# Designing a minibinder against HypC

The target is the bacterial hydrogenase maturation factor HypC: MCLGIPGRIVEISDPTRKLATIDVAGVRREVNVMCIEGDAPLDTLVGAWVLIHVGFAMSRIDEEEARATLDILAQMGEAEDEVAAMRASERMLGAER

The starting binder is: SERKKLLELIRRQIKIARRLLDQPKGPPEVVKELAKDLYREMKRTLEEVGEEDPDLAPEAEQLIRLAEGVFLAIMARAEKLSQ

Predicted starting complex, target first:
């Protein structure tokens, strides 16, 4: 499933490539934030909730909508499959050393 | 039901996508491509739900039409900004 998933920006990991680290239900990922870059510096995005699709943050969303969406994902049981896939990617921590 | 919750998830994501019409950010060509990809995935998912569960097929078809309208508007707006 490649539907949009909410996540929260926790840091700007590569400003030149427009990459940010996103927290998705406790799992960290890198996404491209060029689509939500405005006139303000990229680091002002830290703390924002975003809808993530195919490795991009498509839009900012409010926290209440993000949490409601994540609650549905958690209730579906398929959120566990998605989290397991994200945790498998996280086990590649050695690849990032 | 798991498929019913998936329809609710998609309904919420369509609502979120509709808000994008008020937030013009990012390169228009990238925005158009992302919106098209998301709509394509929503449509594919909804078609699979309708094929696997005939009781949900009418709702899935309604959501396909709702999603199409929202994402066409997003793509049209992004196209206007690219001019």
């Amino acid at each position: 499933m490649c539907l949009g998933i909410p996540g929260r920006i926790v840091e700007i990991s590569d400003p030149t490539r427009k990459l940010a680290t996103i927290d998705v239900a406790g799992v960290r990922r890198e996404v491209n934030v060029m689509c939500i870059e405005g006139d303000a510096p990229l680091d002002t995005l830290v703390g924002a909730w975003v809808l993530i699709h195919v490795g991009f943050a498509m839009s900012r969303i409010d926290e209440e909508e993000a949490r409601a969406t994540l609650d549905i994902l958690a209730q579906m049981g398929e959120a566990e499959d998605e989290v397991a896939a994200m945790r498998a990617s996280e086990r590649m921590l050695g690849a990032e050393r | 039901s798991e498929r019913k919750k998936l329809l609710e998830l998609i309904r919420r994501q369509i609502k979120i996508a509709r808000r994008l019409l008020d937030q013009p950010k990012g390169p228009p060509e990238v925005v158009k491509e992302l919106a098209k990809d998301l709509y394509r995935e929503m449509k594919r998912t909804l078609e699979e739900v309708g094929e696997e569960d005939p009781d949900l097929a009418p709702e899935a078809e309604q959501l396909i039409r709702l999603a199409e309208g929202v994402f066409l508007a997003i793509m049209a707006r992004a196209e206007k900004l690219s001019q």

All structures here are computer models, and every effect on binding is predicted from them rather than measured.

1. The binder's Glu2 sits near the like-charged Glu78 of the target, and its Leu34, in helix 2, rests on the target's Phe56 and Met58. Could E2W with L34A give a tighter hold? No, the predicted hold is looser, and the starting binder remains the working design. Trp2 reaches the target's Ala79, but Ala34 keeps only Met58. The lost hydrophobic packing probably outweighs any relief from repulsion.

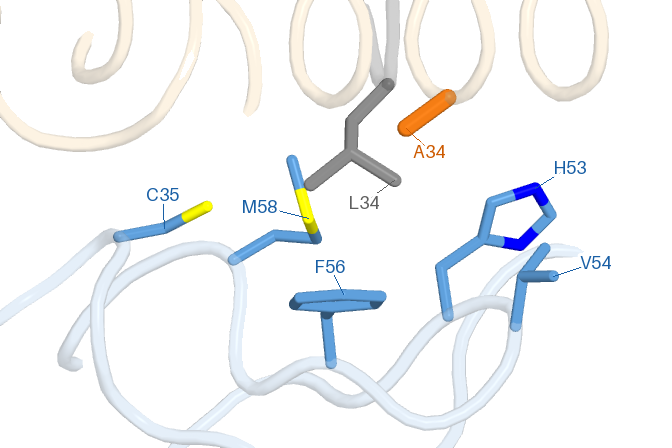
L34A is shown by the target's Phe56 and Met58, with the old side chain gray, the new one orange and target residues blue. Throughout, dashed lines are the polar contacts of just the one model drawn; only those that persist from model to model count as bonds in the text.

2. The binder's Ile16, in helix 1, lies against the target's Leu51 and Ile61, while Leu34 covers Phe56 and Met58. True or false: I16K with L34Y changes binding very little. False; predicted binding deteriorates sharply, and the mutant is dropped. It cannot be placed on the target with confidence. Burying a lysine's charge is a plausible cause, as is crowding by tyrosine.

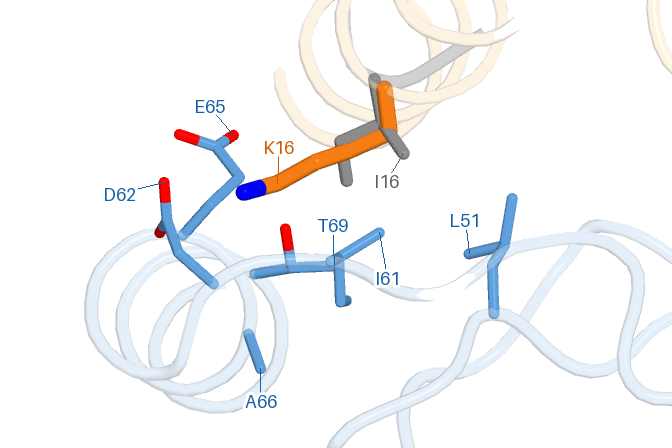
I16K is laid onto the earlier design's pose, near the target's Leu51, Ile61 and Glu65.

3. The binder's Lys5 hydrogen-bonds to the target's Gln75 and leans on Met76, and Glu2 still faces Glu78. How would you rate E2R with K5L? Most likely very beneficial to binding, so this mutant becomes the working design. Leu5 packs against the target's Ile72, Gln75 and Met76, while Arg2 finds no steady partner. Extra nonpolar contact and the removal of a repulsive charge could both contribute.

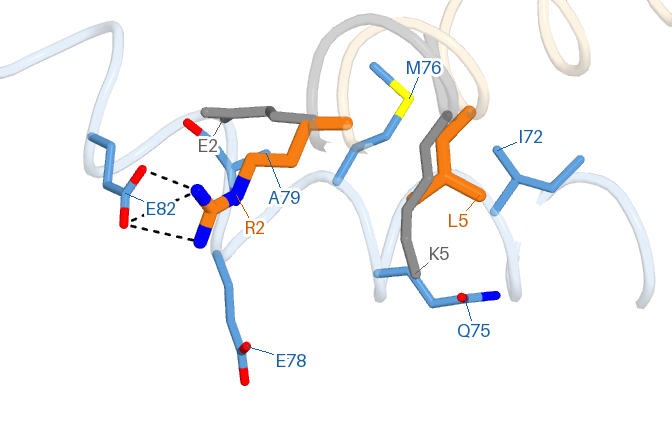
K5L and E2R are shown beside the target's Ile72, Gln75, Met76 and Glu78.

4. The binder's Ile16 touches the target's Leu51, Ile61 and Glu65, and its Asp37 rests on His53. Are I16F and D37S tolerated without loss of affinity? Yes, predicted affinity even improves, and both are carried forward. Phe16 keeps the old contacts, adds the target's Thr69 and makes a backbone hydrogen bond to Ser59. Ser37 hydrogen-bonds to His53. The ring seems to fill its site better and the small hydroxyl to suit the histidine, though their shares cannot be separated.

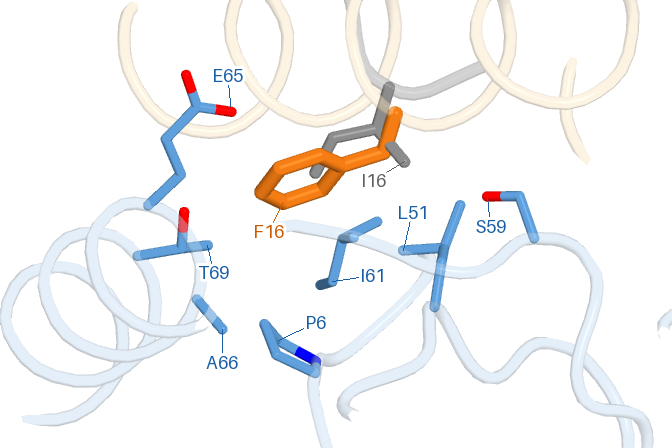
I16F is shown among the target's Leu51, Ser59, Ile61, Glu65 and Thr69.

5. The binder's Leu5 covers the target's Ile72, Gln75 and Met76, whereas Glu41 only grazes Leu3 and His53. Could L5K with E41A tighten the hold? No, the predicted hold stays similar, and the working design stands. Lys5 gives up Ile72, and Ala41 meets the target's Cys2. Either these effects cancel, or leucine matters less here than its contacts suggest.

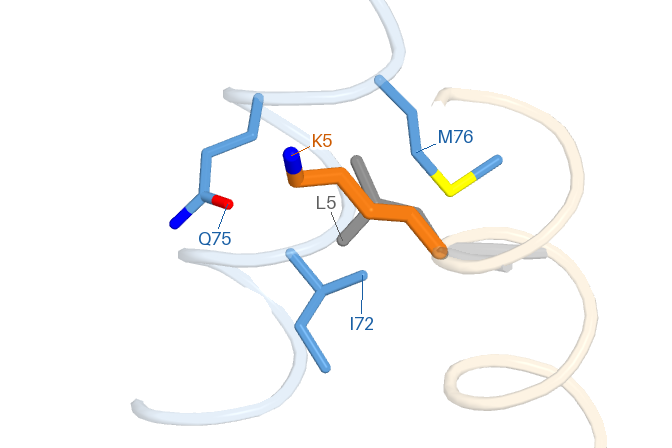
L5K is shown against the target's Ile72, Gln75 and Met76.

6. The binder's Arg19 forms a salt bridge with the target's Asp62, and its Val30 sits on Cys35 and Phe56. True or false: R19F with V30A makes little difference. False; modelled binding falls steeply, and neither is kept. Phe19 trades the salt bridge for contact with the target's Ile61, while Ala30 loses Phe56 and hardly reaches Cys35. A ring in a charged neighborhood and a gap in the hydrophobic packing may each be costly.

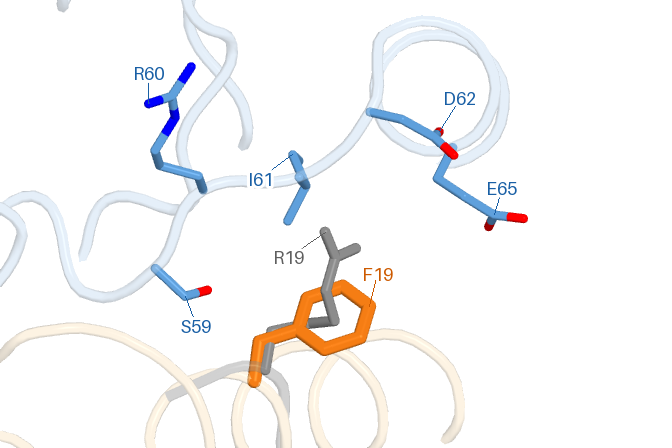
R19F is shown near the target's Arg60, Ile61 and Asp62.

7. The binder's Leu6 contacts the target's Met76, and its Ala35 just brushes Met58. What is your verdict on L6F with A35Y? Most likely harmful to binding, so the working design is unchanged. Phe6 adds the target's Met1, and Tyr35 both packs against Met58 and hydrogen-bonds to its backbone. The binder's Leu20 loses Met58, perhaps displaced, but the contacts do not clearly explain the decline.

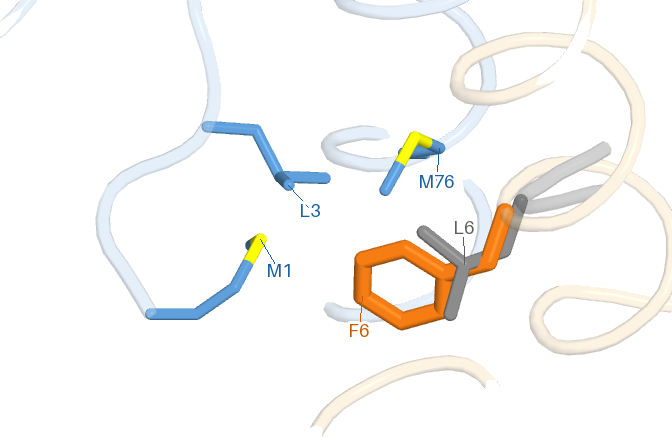
L6F is shown with the target's Met1, Leu3 and Met76.

8. The binder's loop residue Gln23 lies along the target's Ser59 and Arg60, hydrogen-bonding to the Arg60 backbone, while Arg19 pairs with Asp62. Can R19F and Q23W go in without costing affinity? No, much of the predicted affinity is lost, and both are discarded. Phe19 scarcely meets the target, and Trp23 bonds to the backbone of the target's Cys35 instead. Giving up both polar links to this loop of the target is the likely problem.

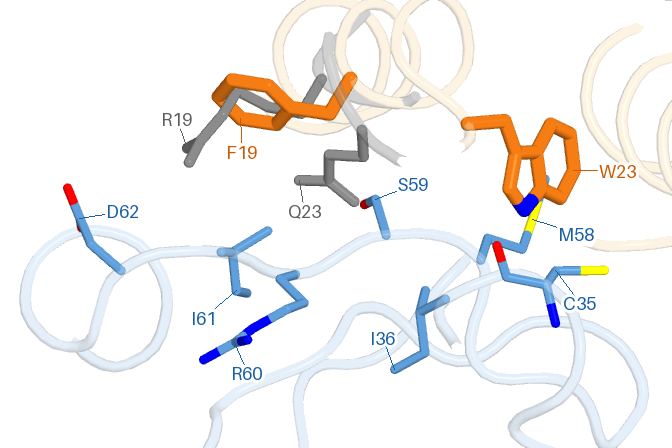
Q23W and R19F are shown with the target's Cys35, Ser59, Arg60 and Asp62.

9. The binder's Leu6 and Leu20 touch the target's Met76 and Met58, respectively. Could L6M with L20F grip more tightly? No, the computed grip loosens, and the mutant is set aside. Met6 gains no new partner. Phe20 adds the target's Cys35, but the binder's Val30 loses that contact and Arg19 loses its salt bridge. The larger ring may be disturbing its neighbors.

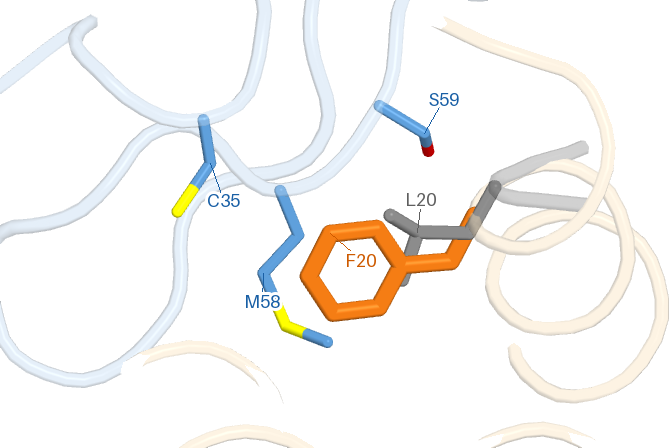
L20F is shown beside the target's Cys35, Met58 and Ser59.

10. The binder's Leu20 again starts on the target's Met58, with Glu41 at the fringe of Leu3 and His53. True or false: L20F with E41F leaves binding much as it is. False; predicted binding weakens, so the working design stays. Phe20 keeps Met58 and Phe41 reaches the target's Cys2, but the binder's Arg12 and Phe16 both lose Thr69. With both L20F mutants falling behind, bulk at position 20 is suspect, though never tested alone.

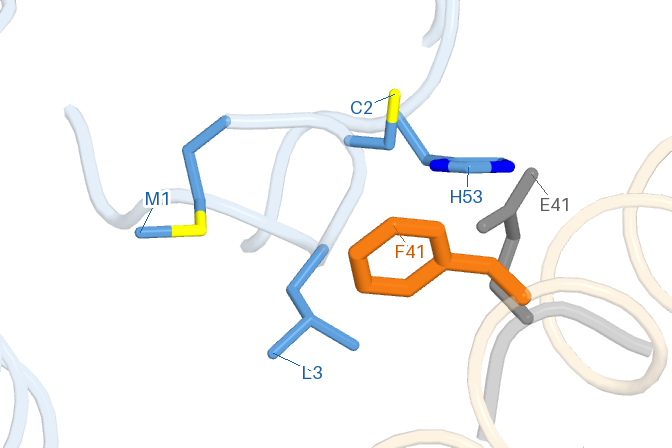
E41F is shown near the target's Met1, Cys2, Leu3 and His53.

11. The binder's Arg12 lies across the target's Thr69 and Ile72, and its loop residue Lys25 skims Cys35 and Glu37. How does R12Y with K25N rate? Most likely beneficial to binding, and the mutant becomes the working design. Tyr12 spans the target's Glu65, Ala68 and Ile72, the binder's Lys15 now meets Glu65, and Asn25 remains peripheral. A flat ring on the target's helix plausibly explains the gain, though K25N may contribute. Arg19 loses its salt bridge, which suggests that pairing is dispensable.

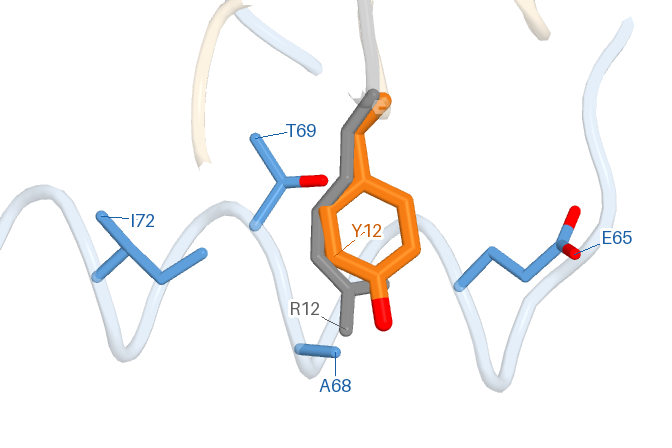
R12Y is shown along the target's Glu65, Ala68, Thr69 and Ile72.

12. The binder's Phe16 nestles among the target's Leu51, Ile61, Glu65 and Thr69, and Ser37 hydrogen-bonds to His53. Are F16Y and S37Q tolerated? No, predicted affinity drops greatly, and neither is adopted. Tyr16 adds hydrogen bonds to the target's Thr69 and the Glu65 backbone, but the binder's Tyr12 loses Glu65, and Gln37 forfeits the His53 bond. The new bonds may not repay burying a hydroxyl, and glutamine may be too long for serine's job.

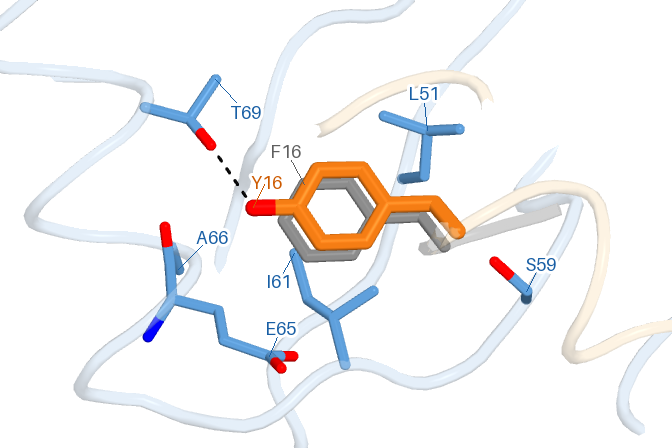
F16Y is shown among the target's Leu51, Ile61, Glu65 and Thr69.

13. The binder's Leu9 presses on the target's Leu73, while Asn25 makes only glancing contact with Cys35. Could L9D with N25S strengthen the hold? No, the predicted hold is far looser, and the mutant is rejected. Modelling gives no reliable bound arrangement. Asp9 is the likelier cause, since a carboxylate pays heavily for leaving water to face a hydrophobic surface.

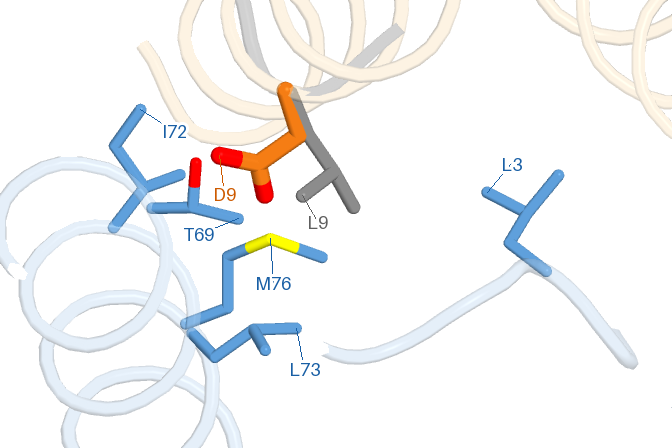
L9D is laid onto the earlier design's pose, near the target's Leu3, Ile72, Leu73 and Met76.

14. The binder's Gln23 hydrogen-bonds to the backbone of the target's Arg60, and Met42 is barely within reach of Leu3. True or false: Q23R with M42L hardly affects binding. False; computed binding worsens, and the working design is retained. Arg23 loses the bond and puts a positive charge beside Arg60, probably causing repulsion. Leu42 gains the target's Leu3, but the binder's Ile10 and Gln13 stop packing against it.

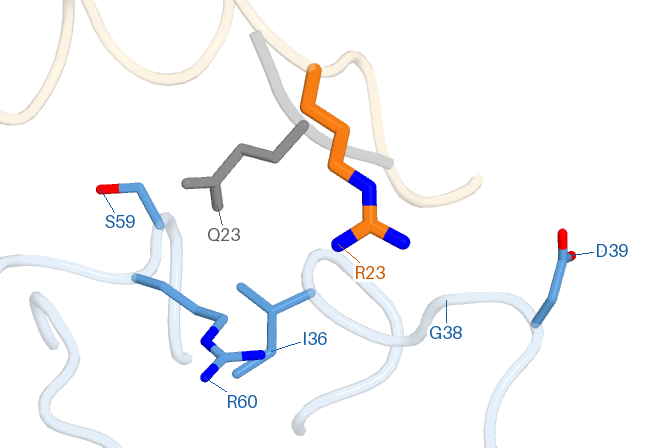
Q23R is shown near the target's Asp39, Ser59 and Arg60.

15. The binder's Lys15 makes a salt bridge with the target's Glu65. Its Leu38 contacts Leu3, His53 and Met58, with a backbone hydrogen bond to His53. How would you judge K15H with L38I? Most likely harmful to binding, so both are left behind. His15 offers Glu65 only a hydrogen bond, and Ile38 no longer reaches Leu3. The weaker charge pairing and the altered branching could each be responsible.

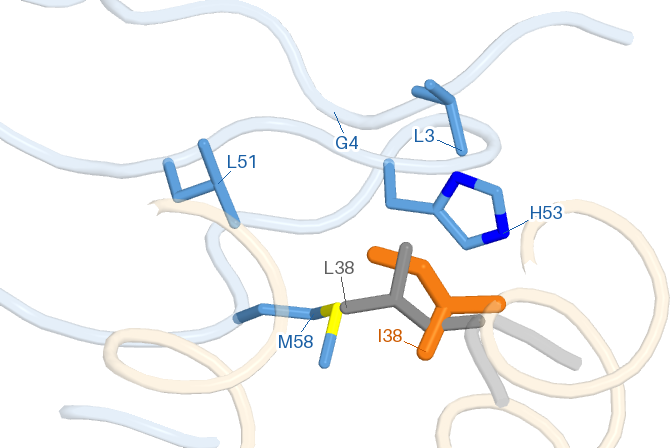
L38I is shown with the target's Leu3, His53 and Met58.

16. The binder's Arg19 now only skirts the target's stretch from Ser59 to Asp62, while Val30 sits on Cys35 and Phe56. Does affinity survive R19W with V30Q? No, the predicted loss is large, and the working design stands. No trustworthy complex emerges. Polar glutamine probably suits the hydrophobic patch poorly, and tryptophan may crowd the target's loop.

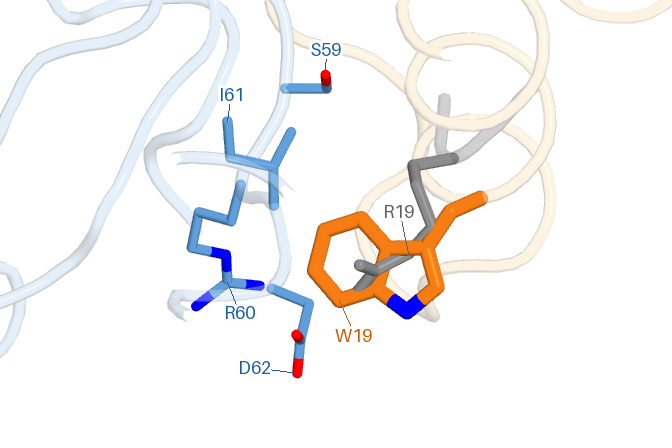
R19W is laid onto the earlier design's pose, beside the target's Ser59, Arg60, Ile61 and Asp62.

17. The binder's Tyr12 covers the target's Glu65, Ala68 and Ile72, and its loop residue Pro27 touches Met34. Could Y12K with P27W give a tighter hold? No, the predicted hold slackens, and neither is kept. Lys12 contacts the target's Thr69 and Ile72, much as arginine did. Trp27 keeps Met34, but the binder's Gly26 loses its backbone hydrogen bond to Cys35. Losing either the tyrosine ring or proline's restraint on the loop could account for this.

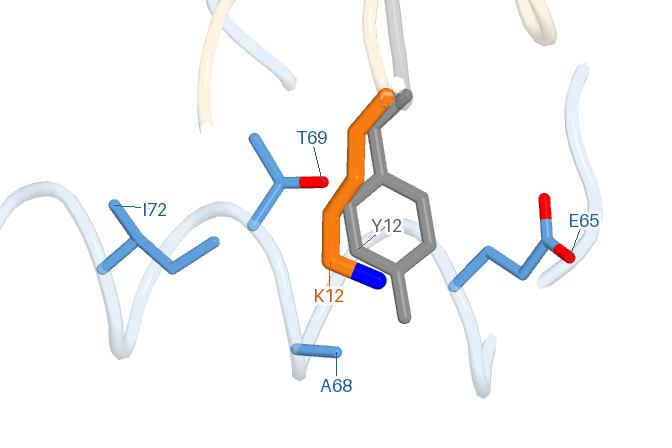
Y12K is shown along the target's Glu65, Ala68, Thr69 and Ile72.

The best design overall is mutant 11, which carries E2R, K5L, R12Y, I16F, K25N and D37S. It has a confidently modelled interface and is predicted to bind far better than the starting binder.

Its sequence is: SRRKLLLELIRYQIKFARRLLDQPNGPPEVVKELAKSLYREMKRTLEEVGEEDPDLAPEAEQLIRLAEGVFLAIMARAEKLSQ

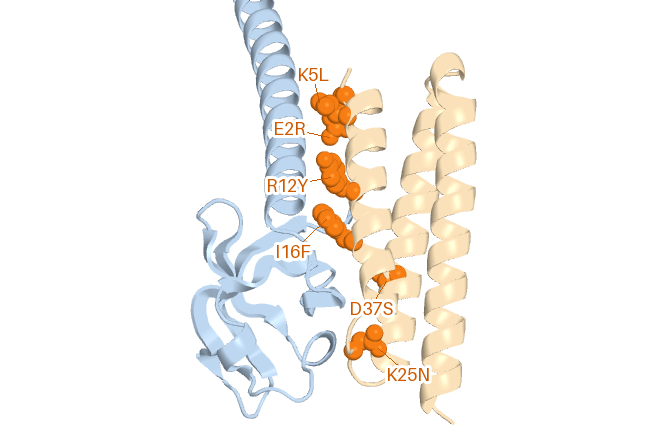
The final complex is shown with the target pale blue, the binder pale orange and the side chains that differ from the start as orange spheres.

Since the mutations come in pairs, preferences at single positions are inferences. On binder helix 1, the predictions favor Phe16 against the target's Leu51 and Ile61, Tyr12 along Ala68 and Ile72, and leucines at 6, 9 and 20 against Met76, Leu73 and Met58. Leu5 also fits, although lysine may serve. On helix 2, they favor medium-sized hydrophobic side chains, with Val30, Leu34 and Leu38 covering the target's Cys35, Phe56, Met58 and Leu3.

Around that core, the favored polar contacts are the binder's small Ser37 with His53, neutral Gln23 with the Arg60 backbone, Lys15 with Glu65, and Arg2, which pairs with the target's Glu80 in the final model. The predictions argue against charged or polar groups at binder positions 9, 16 and 30, alanine at 30 or 34, aromatic rings at 19 or 20, and like charges facing the target's Glu78 or Arg60.